# Antibody Fv design against the autoproteolytic subunit of DNA polymerase V

The target was the translesion error-prone DNA polymerase V autoproteolytic subunit from a Chitinophagaceae bacterium.

Target sequence: MNTPLPDFQSIGSVSAGFPSPAADYAEEDIDLKKYLQPNPTSIYLARVKGDSMVNAHIPNDSIVVIDKSIKAKNNSIVVATLNGERLIKTYVQTHAGTFLEPSNPSYVPIRIDEDTDFSIWGVVTHVIVKLQQ

Starting Fv, numbered sequentially along each chain: VH: DVQLQESGPSLVKPSQTLSLTCSVTGDSVSSGYWSWIRKFPGNRLEYMGYVYYNGVRLYNPSLKSRISITRDTSKNQYYLDLNSVTTEDTATYYCANGLFNYWGQGTLVTVSA VL: DIVLTQSPATLSVTPGNSVSLSCRASQSVRIWVHWYQQKSHESPRLLIKAASTLASGIPSRFSGSGSGTDFTLSINSVETEDFGMYFCQQLMGPGYTFGGGTKLEIK

Computed backbone of the complex, before any changes:
Amino acid sequence: MNTPLPDFQSIGSVSAGFPSPAADYAEEDIDLKKYLQPNPTSIYLARVKGDSMVNAHIPNDSIVVIDKSIKAKNNSIVVATLNGERLIKTYVQTHAGTFLEPSNPSYVPIRIDEDTDFSIWGVVTHVIVKLQQ
Amino acid sequence: DVQLQESGPSLVKPSQTLSLTCSVTGDSVSSGYWSWIRKFPGNRLEYMGYVYYNGVRLYNPSLKSRISITRDTSKNQYYLDLNSVTTEDTATYYCANGLFNYWGQGTLVTVSA
Amino acid sequence: DIVLTQSPATLSVTPGNSVSLSCRASQSVRIWVHWYQQKSHESPRLLIKAASTLASGIPSRFSGSGSGTDFTLSINSVETEDFGMYFCQQLMGPGYTFGGGTKLEIK
């Protein structure tokens, strides 16, 4: 017999900009389990190593939530396998070809062509960043 | 500090293979991208291609049938081979890292009989 | 496939004045244009990464803007050491093509 995990508590919304004193509506509680894992059999977590996605708000040592059930489309952030290496990039499709694009100007896009051992493992849906210690 | 240095022949006869070496210090060719670029008379630059550390290569389509870029991690060098050269391949050849922030000094290669 | 057209081919300027150099791509390259300076008998020098990011060690009088097909390199208050050739390069399409260059020369 297992004790269920406790629910997360929510305080509603907090302002991160200019306050609006005329706003008067109720916010729904935050259910972290439902928010992160709508389909738990397809959801995986991975820790990010490196900074090539930092301008997409995915810094080094963050945790990404990956959904294998979502089909990647243009501009999806994906976890992909490229010649046996697992990496996180933006999946970009153009008339000039298919690319794995970084979100950091200190890196360059990686072109995917017919000689490349490439597969998309899953689509990144969320990032979790620890802000304290 | 990263440094790149081209070496090889300054004169090659038509129909032969142009072979150049880039020696790298301050970084390892076993990581990142390693590129070749050339500059023709008249100030026209052409990207030739790269080798990526995991063995992936990208070549300019105009050169794909006759270019090969390889590396030797034990010597920390990478190489350009350009087959079947003509006088139109006369250019200054540069090696550069994949971020293009470090370039070799360039080496002029003349193709003539 | 992707052609970069730089204009003007030559730009004459008195030191202290500001200039803008154009690079137009035949297809969208999103933000993936680099800008280079090349002086006589020197290797290319990276100025701007990904349309607008200033490369390390480059003076703040250089700036870049644009996305898609239209890109601009601006030099605020040109100095005598800025004269030389300027090239754009795209890093999205096959061949990572360069533009034909703009020569910046003293007026």

All structures and binding effects described here were inferred by computation, and none was measured.

## 1. VL V33->L

VL V33, in CDR-L1, had no stable contact with the target. Mutating it to leucine left predicted binding essentially unchanged. The longer side chain did not engage the target either. Hydrogen bonding from VH N54 to the target L82 backbone and a salt bridge from VH K64 to target D115 appeared elsewhere, without net benefit. The starting Fv remained the working design.

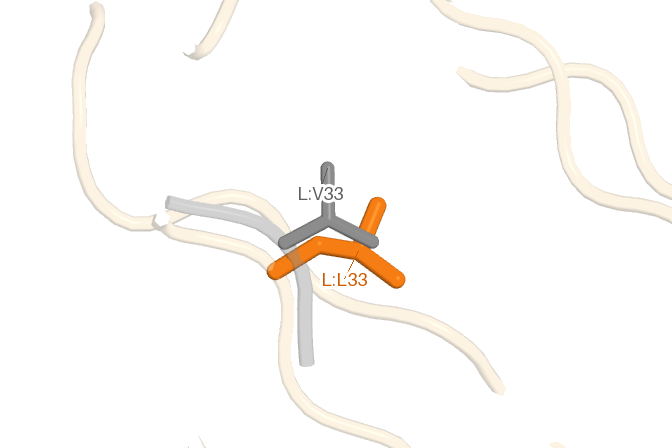
VL V33->L, with no target residue near enough to draw; close-ups show the old side chain in gray, the new one in orange and target residues in blue. The close-ups each come from a single predicted structure, whose polar contacts are dashed; only those that persist from model to model count as bonds in the text.

## 2. VH Y52->I + VL M92->L

VH Y52 (CDR-H2) grazed target I110, while VL M92 (CDR-L3) lay against target F99 and P109. The candidate came out level in the prediction and was not kept. VL L92 preserved the methionine's contacts, as might be expected of a similarly sized hydrophobic residue, and VH I52 only brushed target L82. New hydrogen bonds from VH N54 to target L82 and N83 brought no evident advantage.

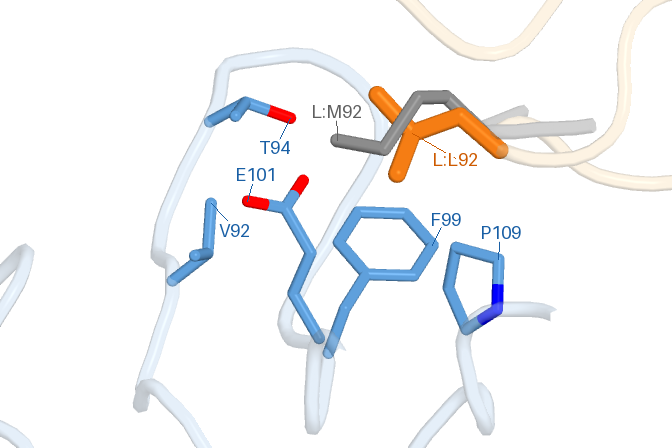
VL M92->L with target V92, T94, F99, E101 and P109.

## 3. VL R30->Y + VL G93->S

VL R30 (CDR-L1) rested on target V92 and formed a salt bridge with target E101, both strand residues. VL G93 (CDR-L3) lay at the edge of target F99. The modelled interface deteriorated severely, and the pair was discarded. The Fv could no longer be placed reliably, so no new contacts could be assigned. Tyrosine cannot supply the positive charge that complemented E101, which is a plausible cause, although the serine may also have contributed.

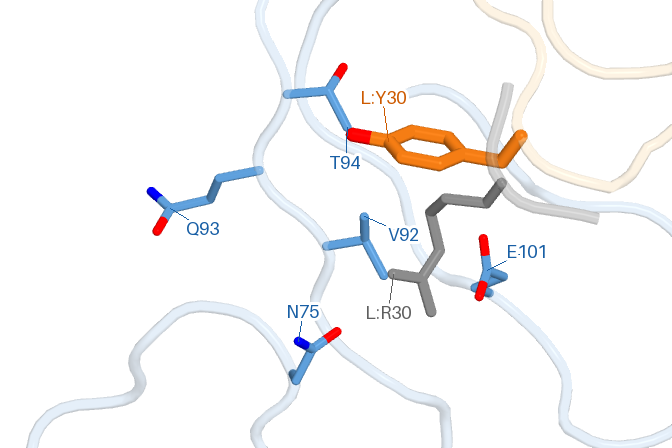
VL R30->Y with target N75, V92, Q93, T94 and E101.

## 4. VH F100->K

VH F100, in CDR-H3, made no persistent contact with the target. With lysine in its place, computed binding went up, and the candidate became the working design. The lysine made no lasting contact of its own. However, neighbouring VH L99 now met target Y107, VH Y52 settled against target I110, and the VH N54 backbone hydrogen-bonded to target N83. The effect was probably indirect, perhaps a small adjustment of the VH loops.

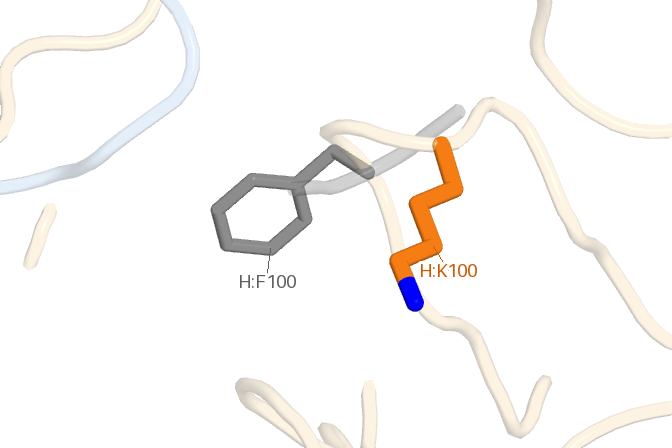
VH F100->K, with the previous binder superimposed on the new pose and no target residue near enough to draw.

## 5. VH Y50->H + VL A50->K

VH Y50 (CDR-H2) had marginal contact with target P109, and VL A50 (CDR-L2) sat against target P105. Predicted binding was far weaker, and neither mutation was retained. No dependable binding geometry emerged. A long, charged lysine may fit poorly where a methyl group met a proline ring, but its effect could not be separated from that of the histidine.

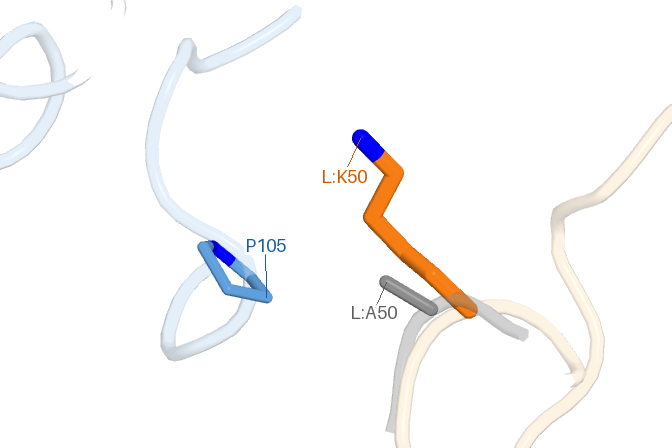
VL A50->K with target P105.

## 6. VL G93->Q

In the working design, VL G93 of CDR-L3 only skirted target R111. Glutamine made no appreciable difference to computed binding and was not adopted. It hydrogen-bonded to R111, but VH Y52 lost its packing with target I110, VH Y53 its packing with target E85, and VH N54 its backbone hydrogen bond to target N83. The local gain may have been offset by these losses in CDR-H2.

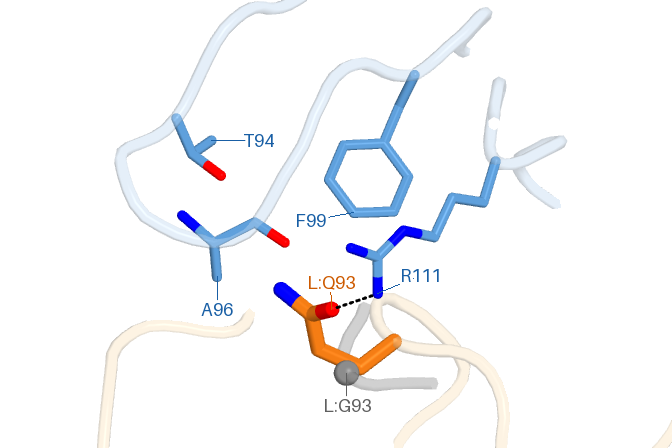
VL G93->Q with target T94, A96, F99 and R111.

## 7. VL L91->Y

VL L91, in CDR-L3, made hydrophobic contact with V108 in a target loop. The tyrosine candidate came out behind in the prediction, so leucine stayed. The ring reached both V108 and target P109, yet the backbone hydrogen bonds from VL M92 to target R111 and from VH N54 to target N83 disappeared, as did the packing of VH Y52 with target I110. The extra bulk probably shifted the fit enough to cost more than it added.

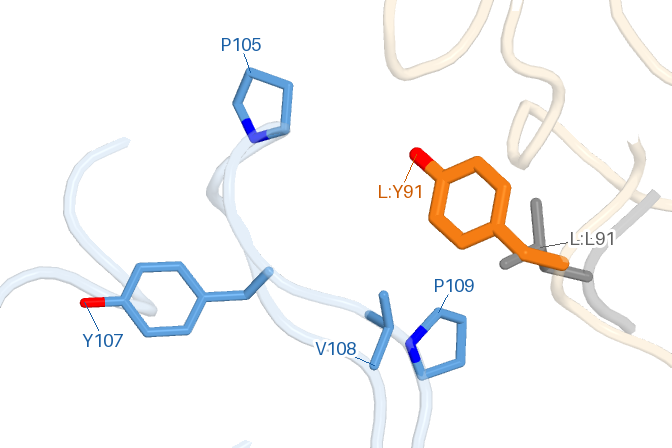
VL L91->Y with target P105, Y107, V108 and P109.

## 8. VL W32->F

VL W32 (CDR-L1) hydrogen-bonded to target E101 and lay across target E101, P102 and P109. Computed binding went down sharply with phenylalanine, and the mutation was rejected. The complex had no reliable predicted arrangement. Phenylalanine is also aromatic, but it lacks the indole NH donor and offers less surface to the prolines. Either deficit, or both, could explain why this seemingly conservative change was so costly.

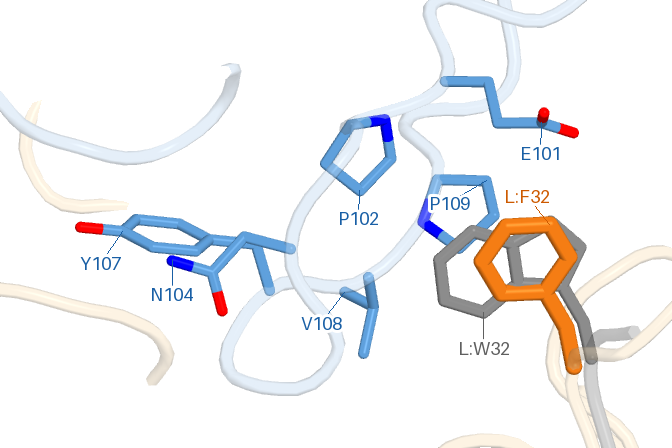
VL W32->F with target E101, P102, N104, Y107, V108 and P109.

## 9. VH V56->T + VL R30->E

VH V56 (CDR-H2) was in contact with target L82 and N83, while VL R30 (CDR-L1) leaned on target V92 and paired with target E101. The modelled interface deteriorated, and the working design was left as it was. The more polar VH T56 only grazed its former partners, and VL E30 put a negative charge beside E101. VL W32 lost its hydrogen bond and packing with E101, and the VL M92 backbone released target R111. Charge repulsion was a likely contributor, though the threonine was not tested alone.

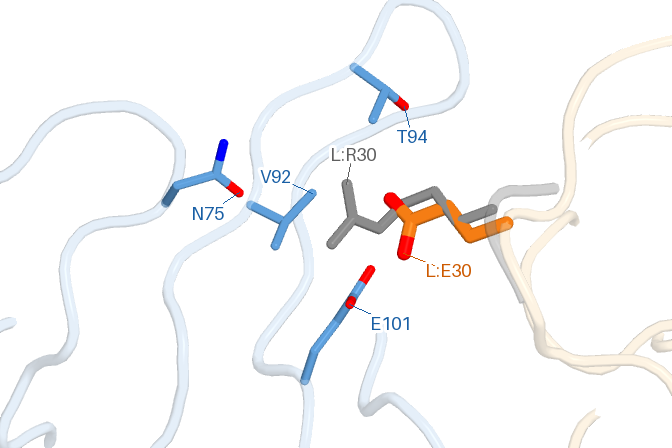
VL R30->E with target N75, V92, T94 and E101.

## 10. VL Q27->I + VL Y96->H

VL Q27 (CDR-L1) lightly touched the target loop residues H95 and A96. VL Y96 (CDR-L3) donated a hydrogen bond to the backbone of target P109. Predicted binding was stronger, and both mutations entered the working design. VL I27 nestled against target A96, whereas VL H96 had no stable target contact. A better nonpolar match to the alanine may have outweighed the lost hydrogen bond, but the gain could be credited only to the pair.

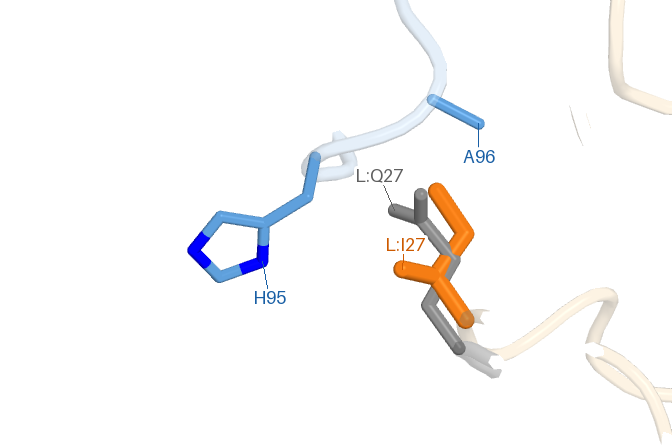
VL Q27->I with target H95 and A96.

## 11. VL I31->Q

VL I31 lay between R30 and W32 in CDR-L1 but had no consistent contact with the target. The modelled interface was neither better nor worse with glutamine, and isoleucine was retained. The new side chain came just within reach of target E101, apparently too loosely to form a useful hydrogen bond.

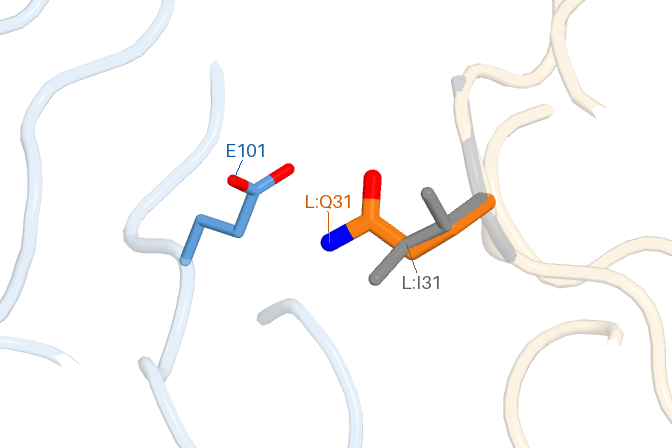
VL I31->Q with target E101.

## 12. VH N54->I

VH N54 (CDR-H2) hydrogen-bonded to target E85 and, through its backbone, to target N83. Isoleucine came out ahead in the prediction and was carried into the working design. It fitted against the target strand residues L82 and L87 as well as E85. The asparagine's hydrogen bonds were gone, VH Y53 disengaged from E85, and VH L99 lost target Y107. Covering the leucines with a branched hydrophobic side chain was probably worth more than the polar contacts surrendered, with which water can readily compete.

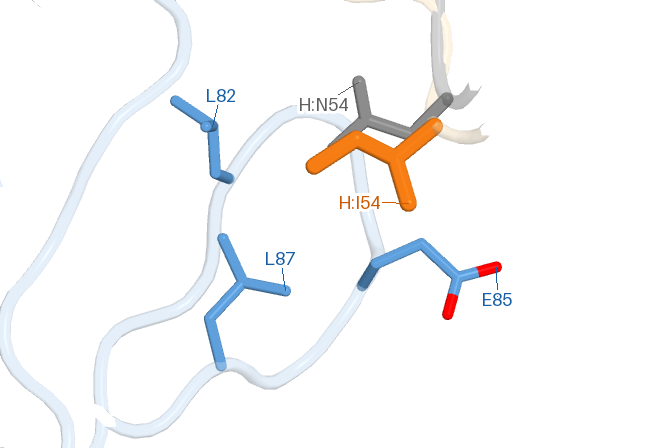
VH N54->I with target L82, E85 and L87.

## 13. VL I31->Q

This CDR-L1 mutation was tested again, now alongside VH I54, with VL I31 still lacking any regular target contact. Computed binding held steady, and the mutation was not taken forward. Glutamine once more only brushed target E101, suggesting that neither residue contributed much at this position.

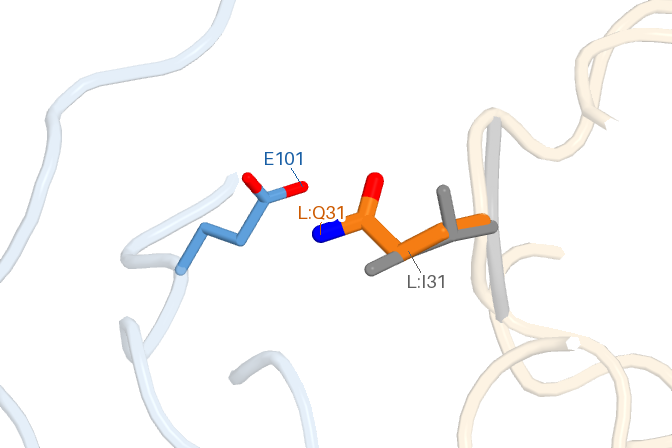
VL I31->Q in the VH I54 background, with target E101.

## 14. VH L99->H + VL R30->G

VH L99 (CDR-H3) rested against target S106, and VL R30 (CDR-L1) still engaged target V92 and E101. The candidate came out far behind in the prediction and was set aside. VH H99 scarcely reached S106, VL G30 had no stable contact, and VH Y33 lost its hydrogen bond to the target V108 backbone. Added packing of VH Y52 with target I110 and VL M92 with target P109 did not compensate. Loss of the salt bridge would fit all the candidates that replaced R30, although each carried a second mutation.

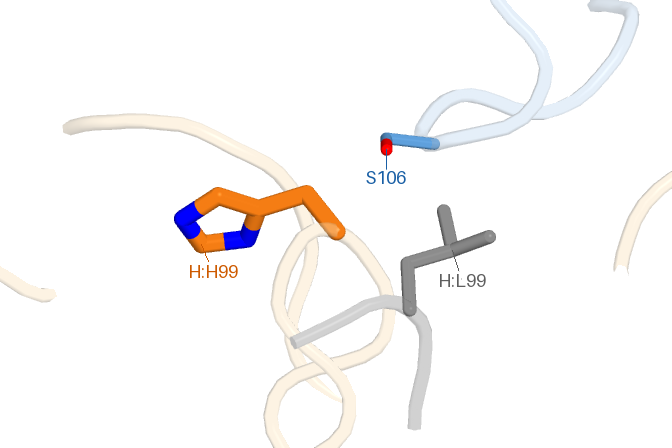
VH L99->H with target S106, the previous binder being superimposed on the new pose.

## Final design and target preferences

The best design combined VH F100->K + VH N54->I + VL Q27->I + VL Y96->H. Its predicted binding was far stronger than that of the starting Fv, and its interface was modelled with confidence.

Final sequence: VH: DVQLQESGPSLVKPSQTLSLTCSVTGDSVSSGYWSWIRKFPGNRLEYMGYVYYIGVRLYNPSLKSRISITRDTSKNQYYLDLNSVTTEDTATYYCANGLKNYWGQGTLVTVSA VL: DIVLTQSPATLSVTPGNSVSLSCRASISVRIWVHWYQQKSHESPRLLIKAASTLASGIPSRFSGSGSGTDFTLSINSVETEDFGMYFCQQLMGPGHTFGGGTKLEIK

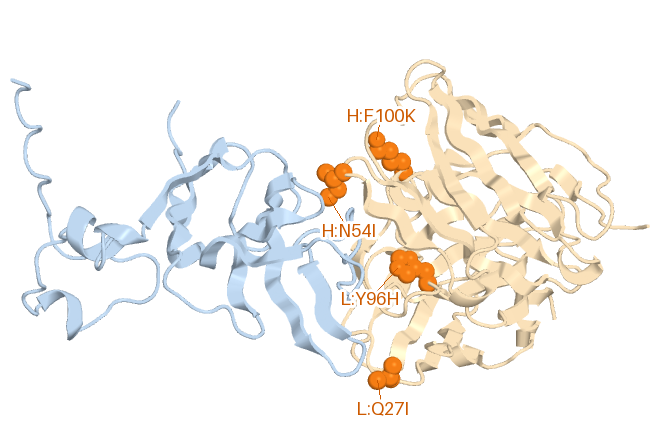
The final complex, with the target in pale blue, the Fv in pale orange and side chains that differ from the start as orange spheres.

The predictions favored tryptophan at VL 32, hydrogen-bonding to target E101 and covering target P102 and P109. They also favored arginine at VL 30, pairing with the same glutamate, though this evidence came only from double mutants.

Aliphatic side chains suited the nonpolar patches: isoleucine at VH 54 for target L82 and L87, leucine at VL 91 for target V108, and possibly isoleucine at VL 27 for target A96. Methionine or leucine appeared acceptable at VL 92, against target F99. The target loop from P105 to R111 was further held by VH Y33 and L99 and by VL K49, A50, T53 and P94, none of which was varied alone. Lysine was preferred to phenylalanine at VH 100, apparently indirectly.

The predictions argued against a smaller ring at VL 32, a bulky tyrosine at VL 91 and, less certainly, an uncharged or acidic residue at VL 30 or a lysine at VL 50. Glutamine at VL 31 or VL 93 brought no computed benefit, even where it added a hydrogen bond.